Biochemist: The target is a glutaredoxin from a Bacteroidota bacterium: MQIVNSGSVLFYNGTDSLGKKTYAYAKSQGEKMNFQDLNLASLSSTTLQVILHALKISAKDLINRADPRYQAQWRGKELDDDAWLNVLKKNPYLIKWPILFHNGNVYLCQTPNDVFKK

The starting binder is a nanobody: QVKLEESGGGLVQAGGSLRLSCAASERTLSRYTVAWFRQAPGAEREFVAVIFRSDGRTYYADSVKGRFTISRDNAKVTVYLQMNNLKREDTAVYFCAVSRLGIIPPEPEFFSYWGQGTQVTVSS

In silico complex, binder last:
């Protein structure tokens, strides 16, 4: 029995501008992919670790440093890798969304057009 | 189509160990991402462990980390789940699932083929 089709999934924050634009762009193009709004679905700790592994970056590198909450609370703090991972687990809105899983790979989307990886 | 067979389930006392096996009847699993999921009565199916085809990296649900180990045999024909220090909350039907894709979210909807499941019951 086949339960899941091996398609793409776009993780995005539906409350920020890039997230909204990226979702709208992908949907308007009729792309066959799954959409996971951070505000409607939770992110598992394991999925976060898989993202970091696939991108070959540290937890600190996955922080959206422009976020006002990062600037207010976390900027300048000297934490090790495990501590930064815990920060992201507890504060997923700090992550550089959108993030695309496509064809067995993971990508950071910096512009809406980045959803069209082929 | 991939036909999967799980084995190794059974009844075990808390603190004990079991080793689950997953194999495909007509091919090796060496070129598949393989995961174990489990489902307790009345609950949703939950992720347990995954081994990715791309680089053989493994990941675990927080609830089993340090107690469970997913592995492939030397020929990569069979995938195992070694379950140590079993607890009552580990009681569930355990499913093997596979995908041809390298890196995917460890969620059921991204796995294409599933076994029938094997019951693990942890007593006392």
């Amino acid at each position: 029995m086949q339960i899941v089709n091996s398609g793409s999934v776009l993780f995005y924050n539906g409350t920020d501008s890039l997230g909204k634009k990226t979702y709208a762009y992908a949907k308007s193009q009729g792309e066959k992919m799954n959409f996971q709004d951070l505000n409607l679905a939770s992110l598992s700790s394991t999925t976060l670790q898989v993202i970091l592994h696939a991108l070959k970056i540290s937890a600190k590198d996955l922080i959206n440093r422009a976020d006002p909450r990062y600037q207010a609370q976390w900027r300048g703090k000297e934490l090790d890798d495990d501590a930064w991972l815990n920060v992201l687990k507890k504060n997923p809105y700090l992550i550089k969304w959108p993030i695309l899983f496509h064809n067995g790979n993971v990508y950071l989307c910096q512009t809406p057009n980045d959803v069209f990886k082929k | 189509q991939v036909k999967l067979e799980e084995s190794g389930g059974g009844l075990v006392q808390a603190g004990g160990s079991l080793r689950l096996s997953c194999a495909a009847s007509e091919r090796t699993l060496s070129r598949y991402t393989v995961a174990w999921f489990r489902q307790a009565p009345g609950a949703e199916r939950e992720f347990v462990a995954v081994i990715f085809r791309s680089d053989g990296r493994t990941y675990y649900a927080d609830s089993v980390k340090g107690r469970f180990t997913i592995s492939r045999d030397n020929a990569k024909v069979t995938v195992y789940l070694q379950m140590n220090n079993l607890k009552r909350e580990d009681t569930a039907v355990y499913f093997c699932a596979v995908s041809r894709l390298g890196i995917i979210p460890p969620e059921p909807e991204f796995f294409s083929y599933w076994g029938q499941g094997t019951q693990v019951t942890v007593s006392s």

Where does it sit?

Structural biologist: Numbering runs sequentially along each chain, without an antibody scheme. The binder's CDR2 and nearby framework meet a target helix bearing Thr46, Gln49, Val50 and His53. CDR3 reaches target strand residues Val9, Phe11, Asn34 and Phe101, and the loop around Gly104. Structures and binding changes alike come from predictions of each mutant's interface, not from measurement.

Biochemist: What does L101G do in the binder's CDR3?

Structural biologist: It is predicted to strengthen binding, and becomes the incumbent, the design that further mutations build on. Leucine rested against target Asn103; glycine only grazes target Gly7. Binder Ile103 trades target Ala54 for Phe101 and Gly104, and binder Pro105 gains target Thr47, although binder Tyr60 loses a backbone hydrogen bond. Removing bulk may let the loop settle better.

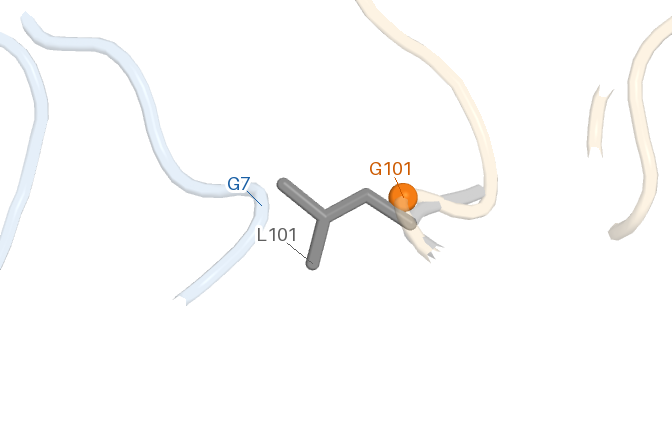
L101G near target Gly7, with the old binder laid onto the new pose; the old side chain is gray, the new residue orange and target residues blue. The close-ups each come from a single predicted structure, whose polar contacts are dashed; the discussion ignores those that don't recur across predictions.

Biochemist: And I104T, further along that loop?

Structural biologist: Predicted binding is essentially unchanged, so the incumbent stays. Isoleucine only skimmed target Gly7, Val50 and Phe101, and threonine skims Phe101 alone. Binder Glu107 gains a hydrogen bond to target Ser44's backbone, but binder Pro105 loses target Thr47.

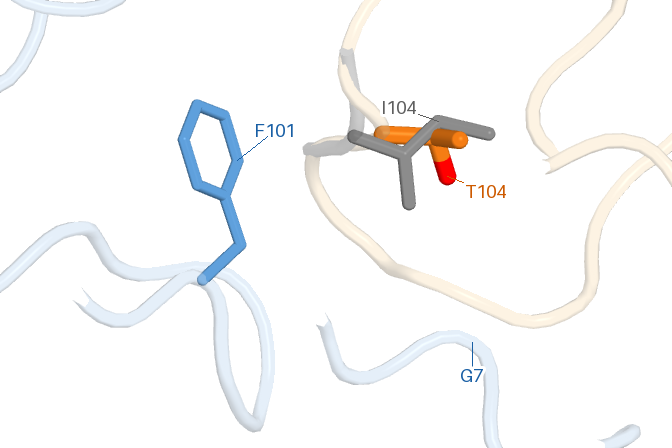
I104T with target Gly7 and Phe101.

Biochemist: What about R100G, also in CDR3?

Structural biologist: That is predicted to weaken binding, and is dropped. Neither residue touches the target consistently, so the contacts don't explain it. Arginine might support the loop's shape.

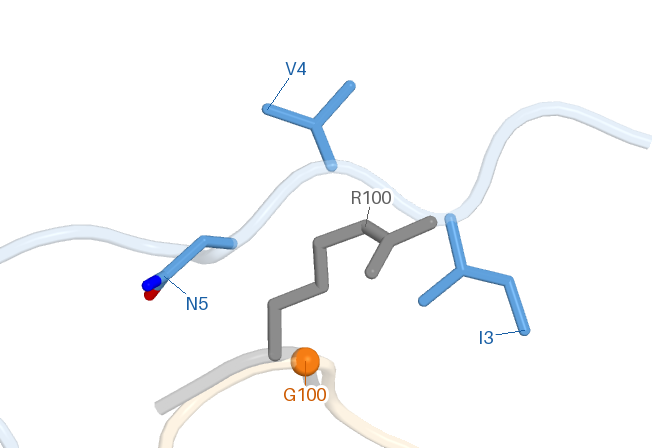
R100G with target Ile3, Val4 and Asn5.

Biochemist: How does S54R fare in CDR2?

Structural biologist: Binding is predicted to weaken sharply, so serine stays. It barely reached target Gly104, whereas arginine hydrogen-bonds to target Asn105. Binder Pro105 loses target Thr47, but that hardly accounts for so large a drop.

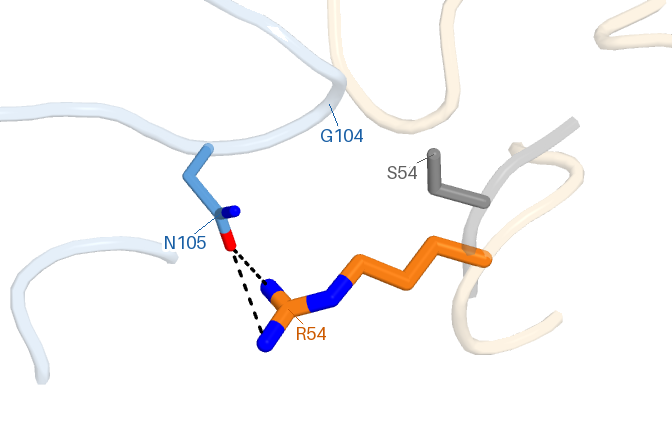
S54R with target Gly104 and Asn105.

Biochemist: And E109Q in CDR3?

Structural biologist: This mutation is predicted to strengthen binding and joins the incumbent. Glutamate brushed target Ile3 and Gln36; glutamine settles against Ile3, while binder Phe110 loses Gln36. A neutral amide is plausibly easier to place beside a hydrophobic side chain than a charge is.

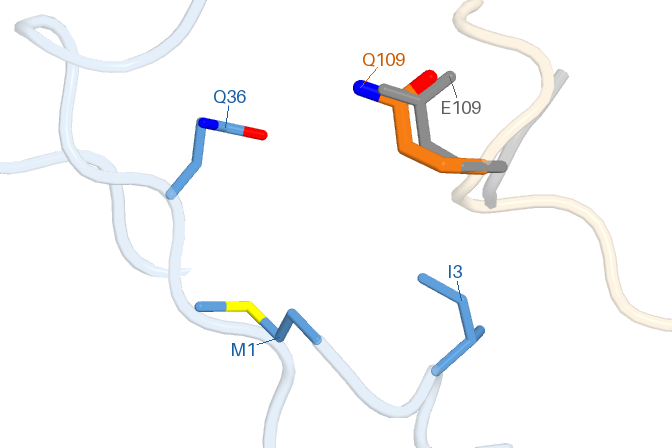
E109Q with target Met1, Ile3 and Gln36.

Biochemist: What does I104T do in this background?

Structural biologist: Again it makes no real difference to predicted binding, and isn't kept. Isoleucine's packing against target Gly7 gives way to light touches on Gly7 and Phe101. Binder Glu107 again finds target Ser44's backbone, and binder Phe110 regains target Gln36, perhaps offsetting the loss.

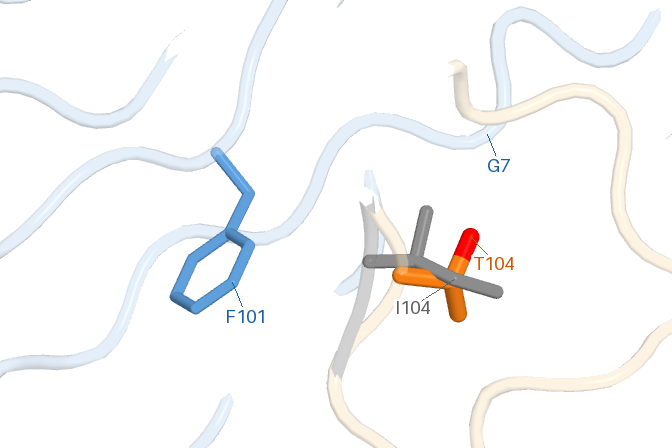
I104T with target Gly7 and Phe101.

Biochemist: What about its neighbor, with I103V?

Structural biologist: The prediction is much weaker binding, so the incumbent stands. Valine meets target Phe101 and Gly104 just as isoleucine did, but the binder shifts. Being one carbon shorter, it may keep that packing only by pulling the binder out of position.

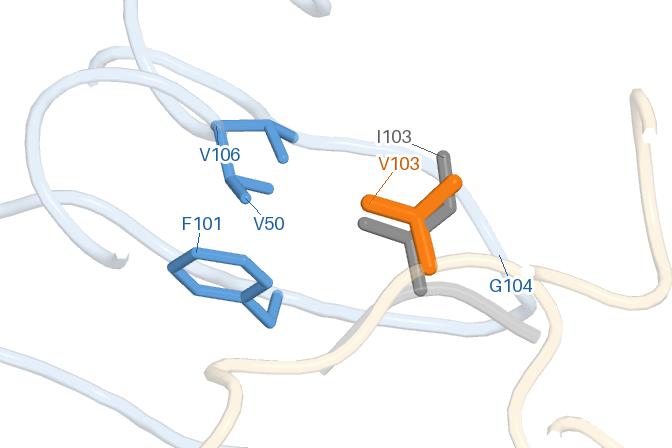
I103V with target Val50, Phe101, Gly104 and Val106.

Biochemist: What happens with Y59W, I104T and F110T together?

Structural biologist: The trio is predicted to strengthen binding, and all three are carried forward. In CDR2, Tyr59 covered target Thr46 and Val50; the broader tryptophan also spans Gln49 and His53 along the helix. Binder Thr104 gives up target Gly7, and binder Thr110 keeps target Val9 while releasing Phe11 and Asn34. Binder Pro106 gains target Val50, and binder Glu107 and Gln109 form hydrogen bonds involving backbone with target Ser44 and Asn34, respectively. No single mutation can be credited, though I104T alone was neutral.

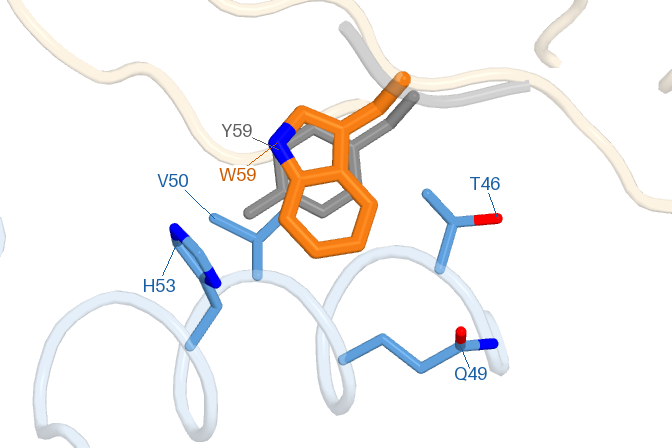
Y59W with target Thr46, Gln49, Val50 and His53.

Biochemist: And R57G in CDR2?

Structural biologist: It is predicted to weaken binding greatly, and is discarded. Arginine lay against target His53, while glycine makes no lasting contact. The binder moves and its Trp59 loses target Thr46, suggesting that the long side chain steadies CDR2 on the helix.

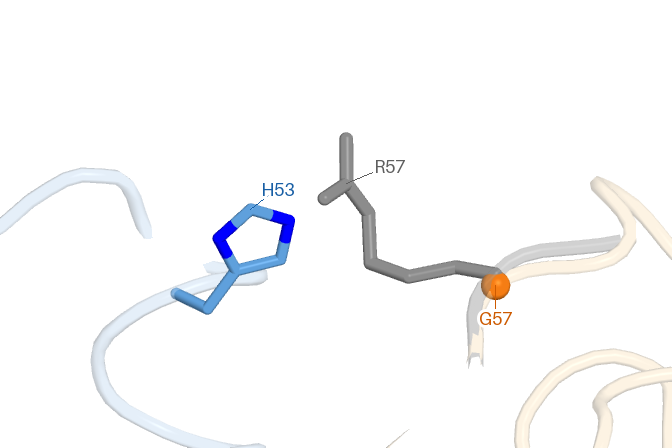
R57G with target His53.

Biochemist: What does P105D do in CDR3?

Structural biologist: Predicted binding weakens drastically, so proline stays. It nestled against target Val9, Phe11 and Phe101; with aspartate, the binder has no reliable placement. Burying a carboxylate on that hydrophobic patch would probably be costly.

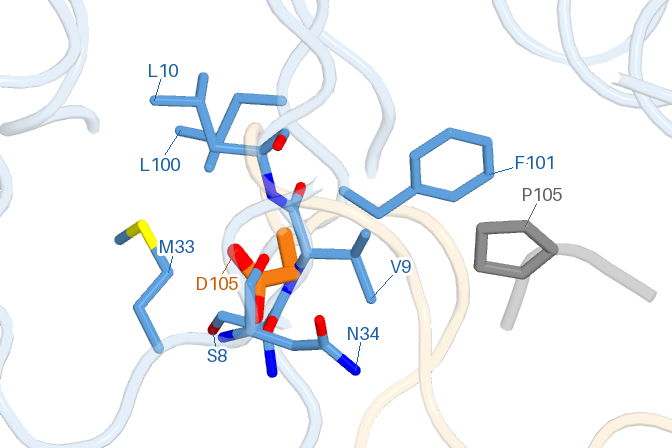
P105D laid onto the earlier design's pose, with target residues including Val9, Asn34 and Phe101.

Biochemist: And P105V?

Structural biologist: This too is predicted to weaken binding heavily, and is set aside. Valine keeps target Phe11 and Phe101 but swaps Val9 for Thr47. As the binder shifts, its Ile103 leaves target Phe101 and Gly104, and its Glu107 loses a hydrogen bond to target Ser44. Hydrophobicity alone seems insufficient; proline's ring probably also shapes the loop.

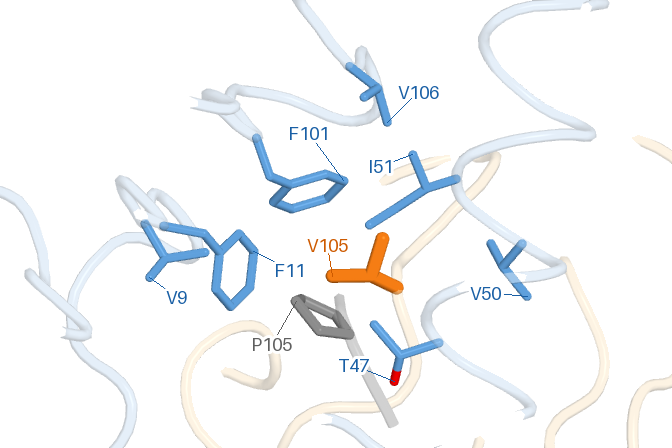
P105V with target residues including Val9, Phe11, Thr47 and Phe101.

Biochemist: What about combining I103V, P105V and T110F?

Structural biologist: Far weaker binding is predicted, and none is kept. The original residues covered target Val9, Phe11, Phe101 and Gly104, but the mutant has no dependable pose. Each valine was damaging alone, and restoring phenylalanine doesn't rescue the pair.

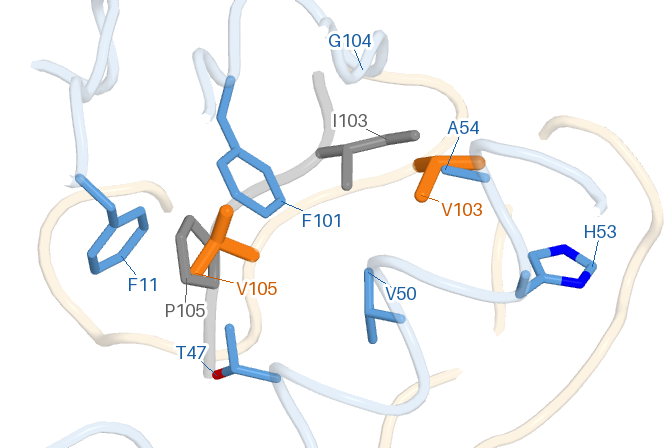
P105V and I103V with target residues including Phe11, Val50, Phe101 and Gly104.

Biochemist: How does F52Y fare in CDR2?

Structural biologist: It is predicted to weaken binding, so phenylalanine remains. Both rings lie against target Val50, leaving no contact change to explain this. The added hydroxyl may be awkward in a nonpolar spot.

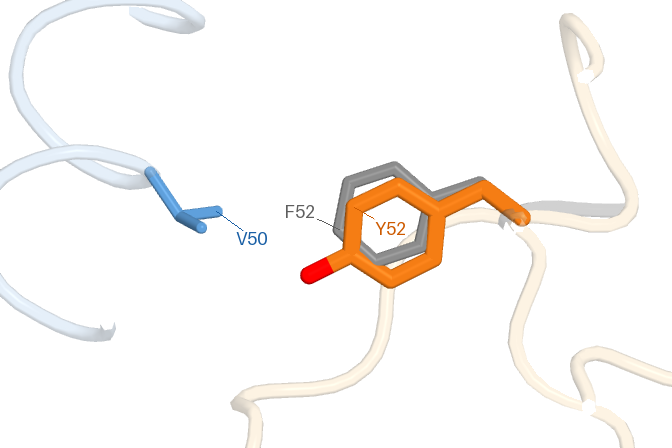
F52Y with target Val50.

Biochemist: And I103N in CDR3?

Structural biologist: Predicted binding holds about level, and the incumbent keeps isoleucine. Asparagine gives up target Phe101, but stays against Gly104 and hydrogen-bonds to the backbone of target Gly104 and Asn105. Those bonds may replace the lost packing, an option valine's side chain lacks.

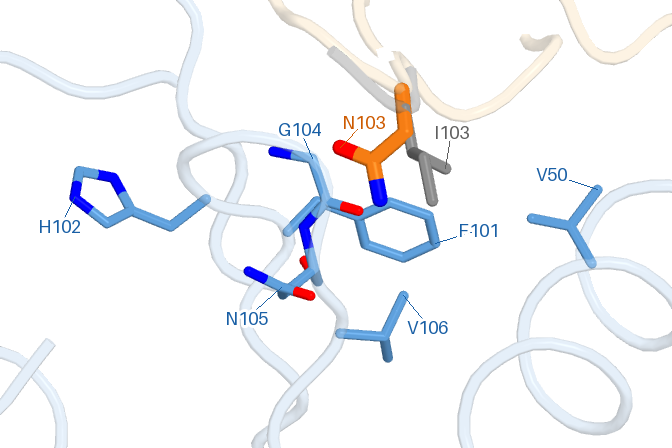
I103N with target residues including Phe101, Gly104 and Asn105.

Biochemist: What does S54R do on the present incumbent?

Structural biologist: This time predicted binding hardly changes, and serine is retained. Where serine grazed target Gly104, arginine packs against it and hydrogen-bonds to its backbone and to target Asn105. The earlier penalty apparently depended on the background, yet the extra bonds bring no clear gain.

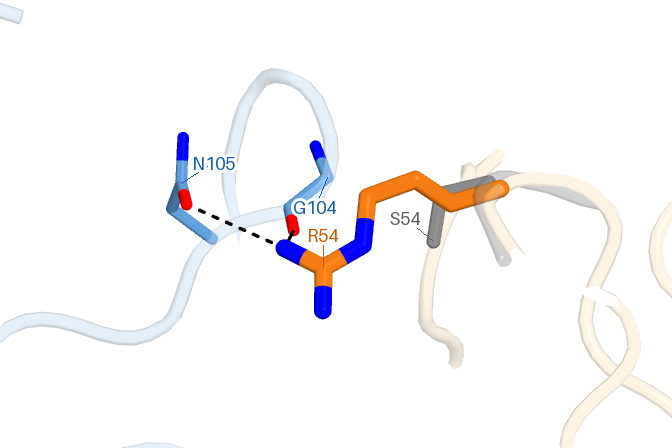
S54R with target Gly104 and Asn105.

Biochemist: What about W59Y with I103V and P105V?

Structural biologist: That set is predicted to weaken binding severely, so the incumbent holds. The binder shifts: its Tyr59 lacks tryptophan's contact with target Thr46, its Val103 moves from target Phe101 and Gly104 to His53 and Ala54, and its Val105 retains only target Phe101. The hydrogen bonds to target Ser44 and Asn34 disappear. With both valines present, tyrosine's share can't be separated.

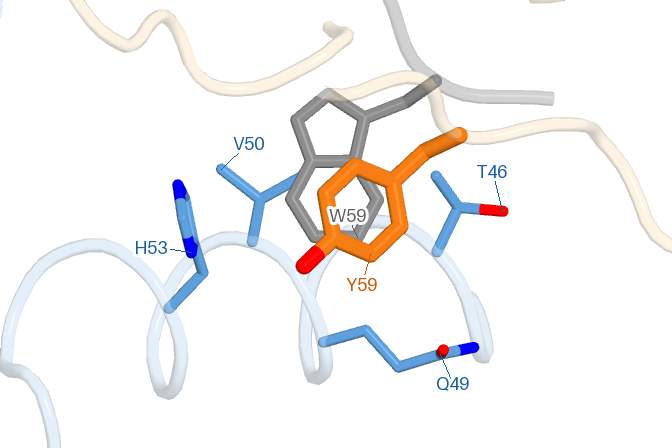
W59Y with target Thr46, Gln49, Val50 and His53.

Biochemist: And P105L?

Structural biologist: Binding is predicted to weaken, though less than with valine or aspartate, and proline stays. Leucine keeps target Phe11 and Phe101, loses Val9, and adds Thr47 and Val50. The pose changes, taking binder Trp59 off target Thr46 and binder Ile103 off target Phe101. A larger hydrophobe seems to fill the patch at its neighbors' expense.

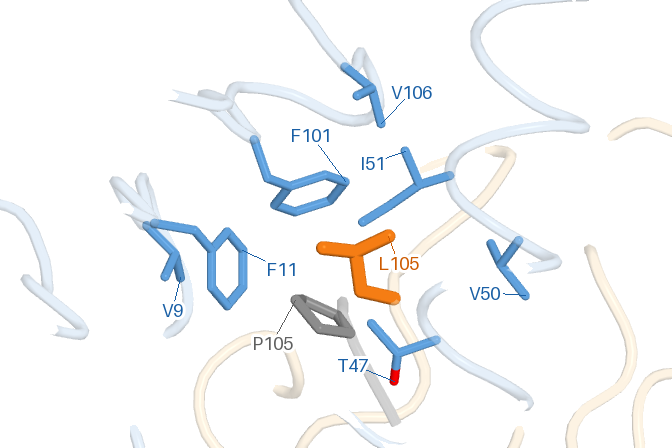
P105L with target residues including Val9, Phe11, Val50 and Phe101.

Biochemist: What does T110V do in CDR3?

Structural biologist: It leaves predicted binding about the same, so threonine stays. Threonine touches target Val9; the similarly shaped valine adds Asn34 and Gln36 without benefit. The hydroxyl appears dispensable.

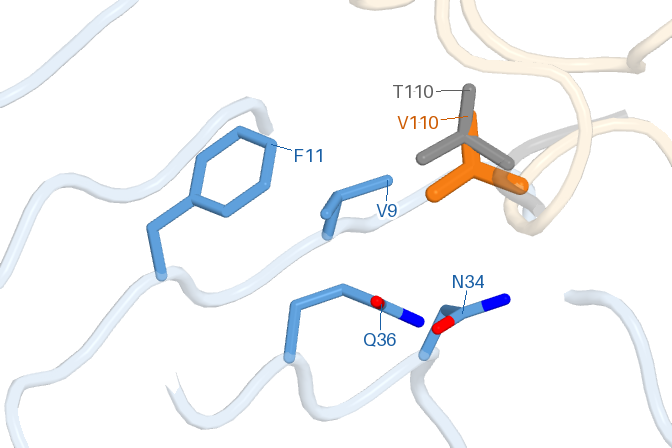
T110V with target Val9, Phe11, Asn34 and Gln36.

Biochemist: Which design comes out best overall?

Structural biologist: The one carrying Y59W, L101G, I104T, E109Q and F110T. Its interface is confidently modelled, and it is predicted to bind far more strongly than the start.

Its sequence is: QVKLEESGGGLVQAGGSLRLSCAASERTLSRYTVAWFRQAPGAEREFVAVIFRSDGRTWYADSVKGRFTISRDNAKVTVYLQMNNLKREDTAVYFCAVSRGGITPPEPQTFSYWGQGTQVTVSS

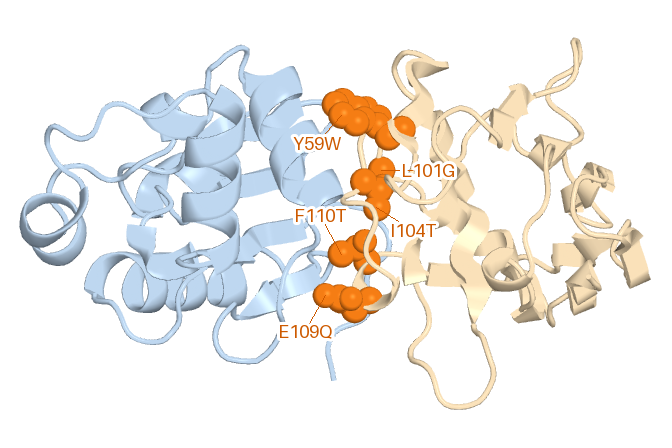
The final complex, with the target pale blue, the binder pale orange and side chains that differ from the start as orange spheres.

Biochemist: So what does this target want from a binder?

Structural biologist: The predictions favor covering two surfaces. On the target helix, they favor a broad aromatic at binder position 59 across Thr46, Gln49, Val50 and His53, though tryptophan's advantage is never isolated. Binder Phe52 belongs against target Val50 and binder Arg57 against target His53, with binder Phe47 and Pro106 meeting target Thr46.

On the target's hydrophobic patch of Val9, Phe11 and Phe101, proline at binder position 105 beats every replacement tried. Binder position 103 takes isoleucine for packing, or asparagine for hydrogen bonds to the target loop. Around these, the predictions favor glycine at binder position 101 and neutral glutamine at 109, while binder Glu107 hydrogen-bonds to target Ser44 and Thr47. Binder positions 104 and 110 tolerate either threonine or a similar aliphatic residue.

In the binder, they argue against charge or aliphatic substitutes at 105, valine at 103, tyrosine at 52, and glycine in place of Arg57 or Arg100. Extra contacts alone, as with Arg54, don't ensure stronger predicted binding, and every mutant that shifts the pose is predicted to bind more weakly.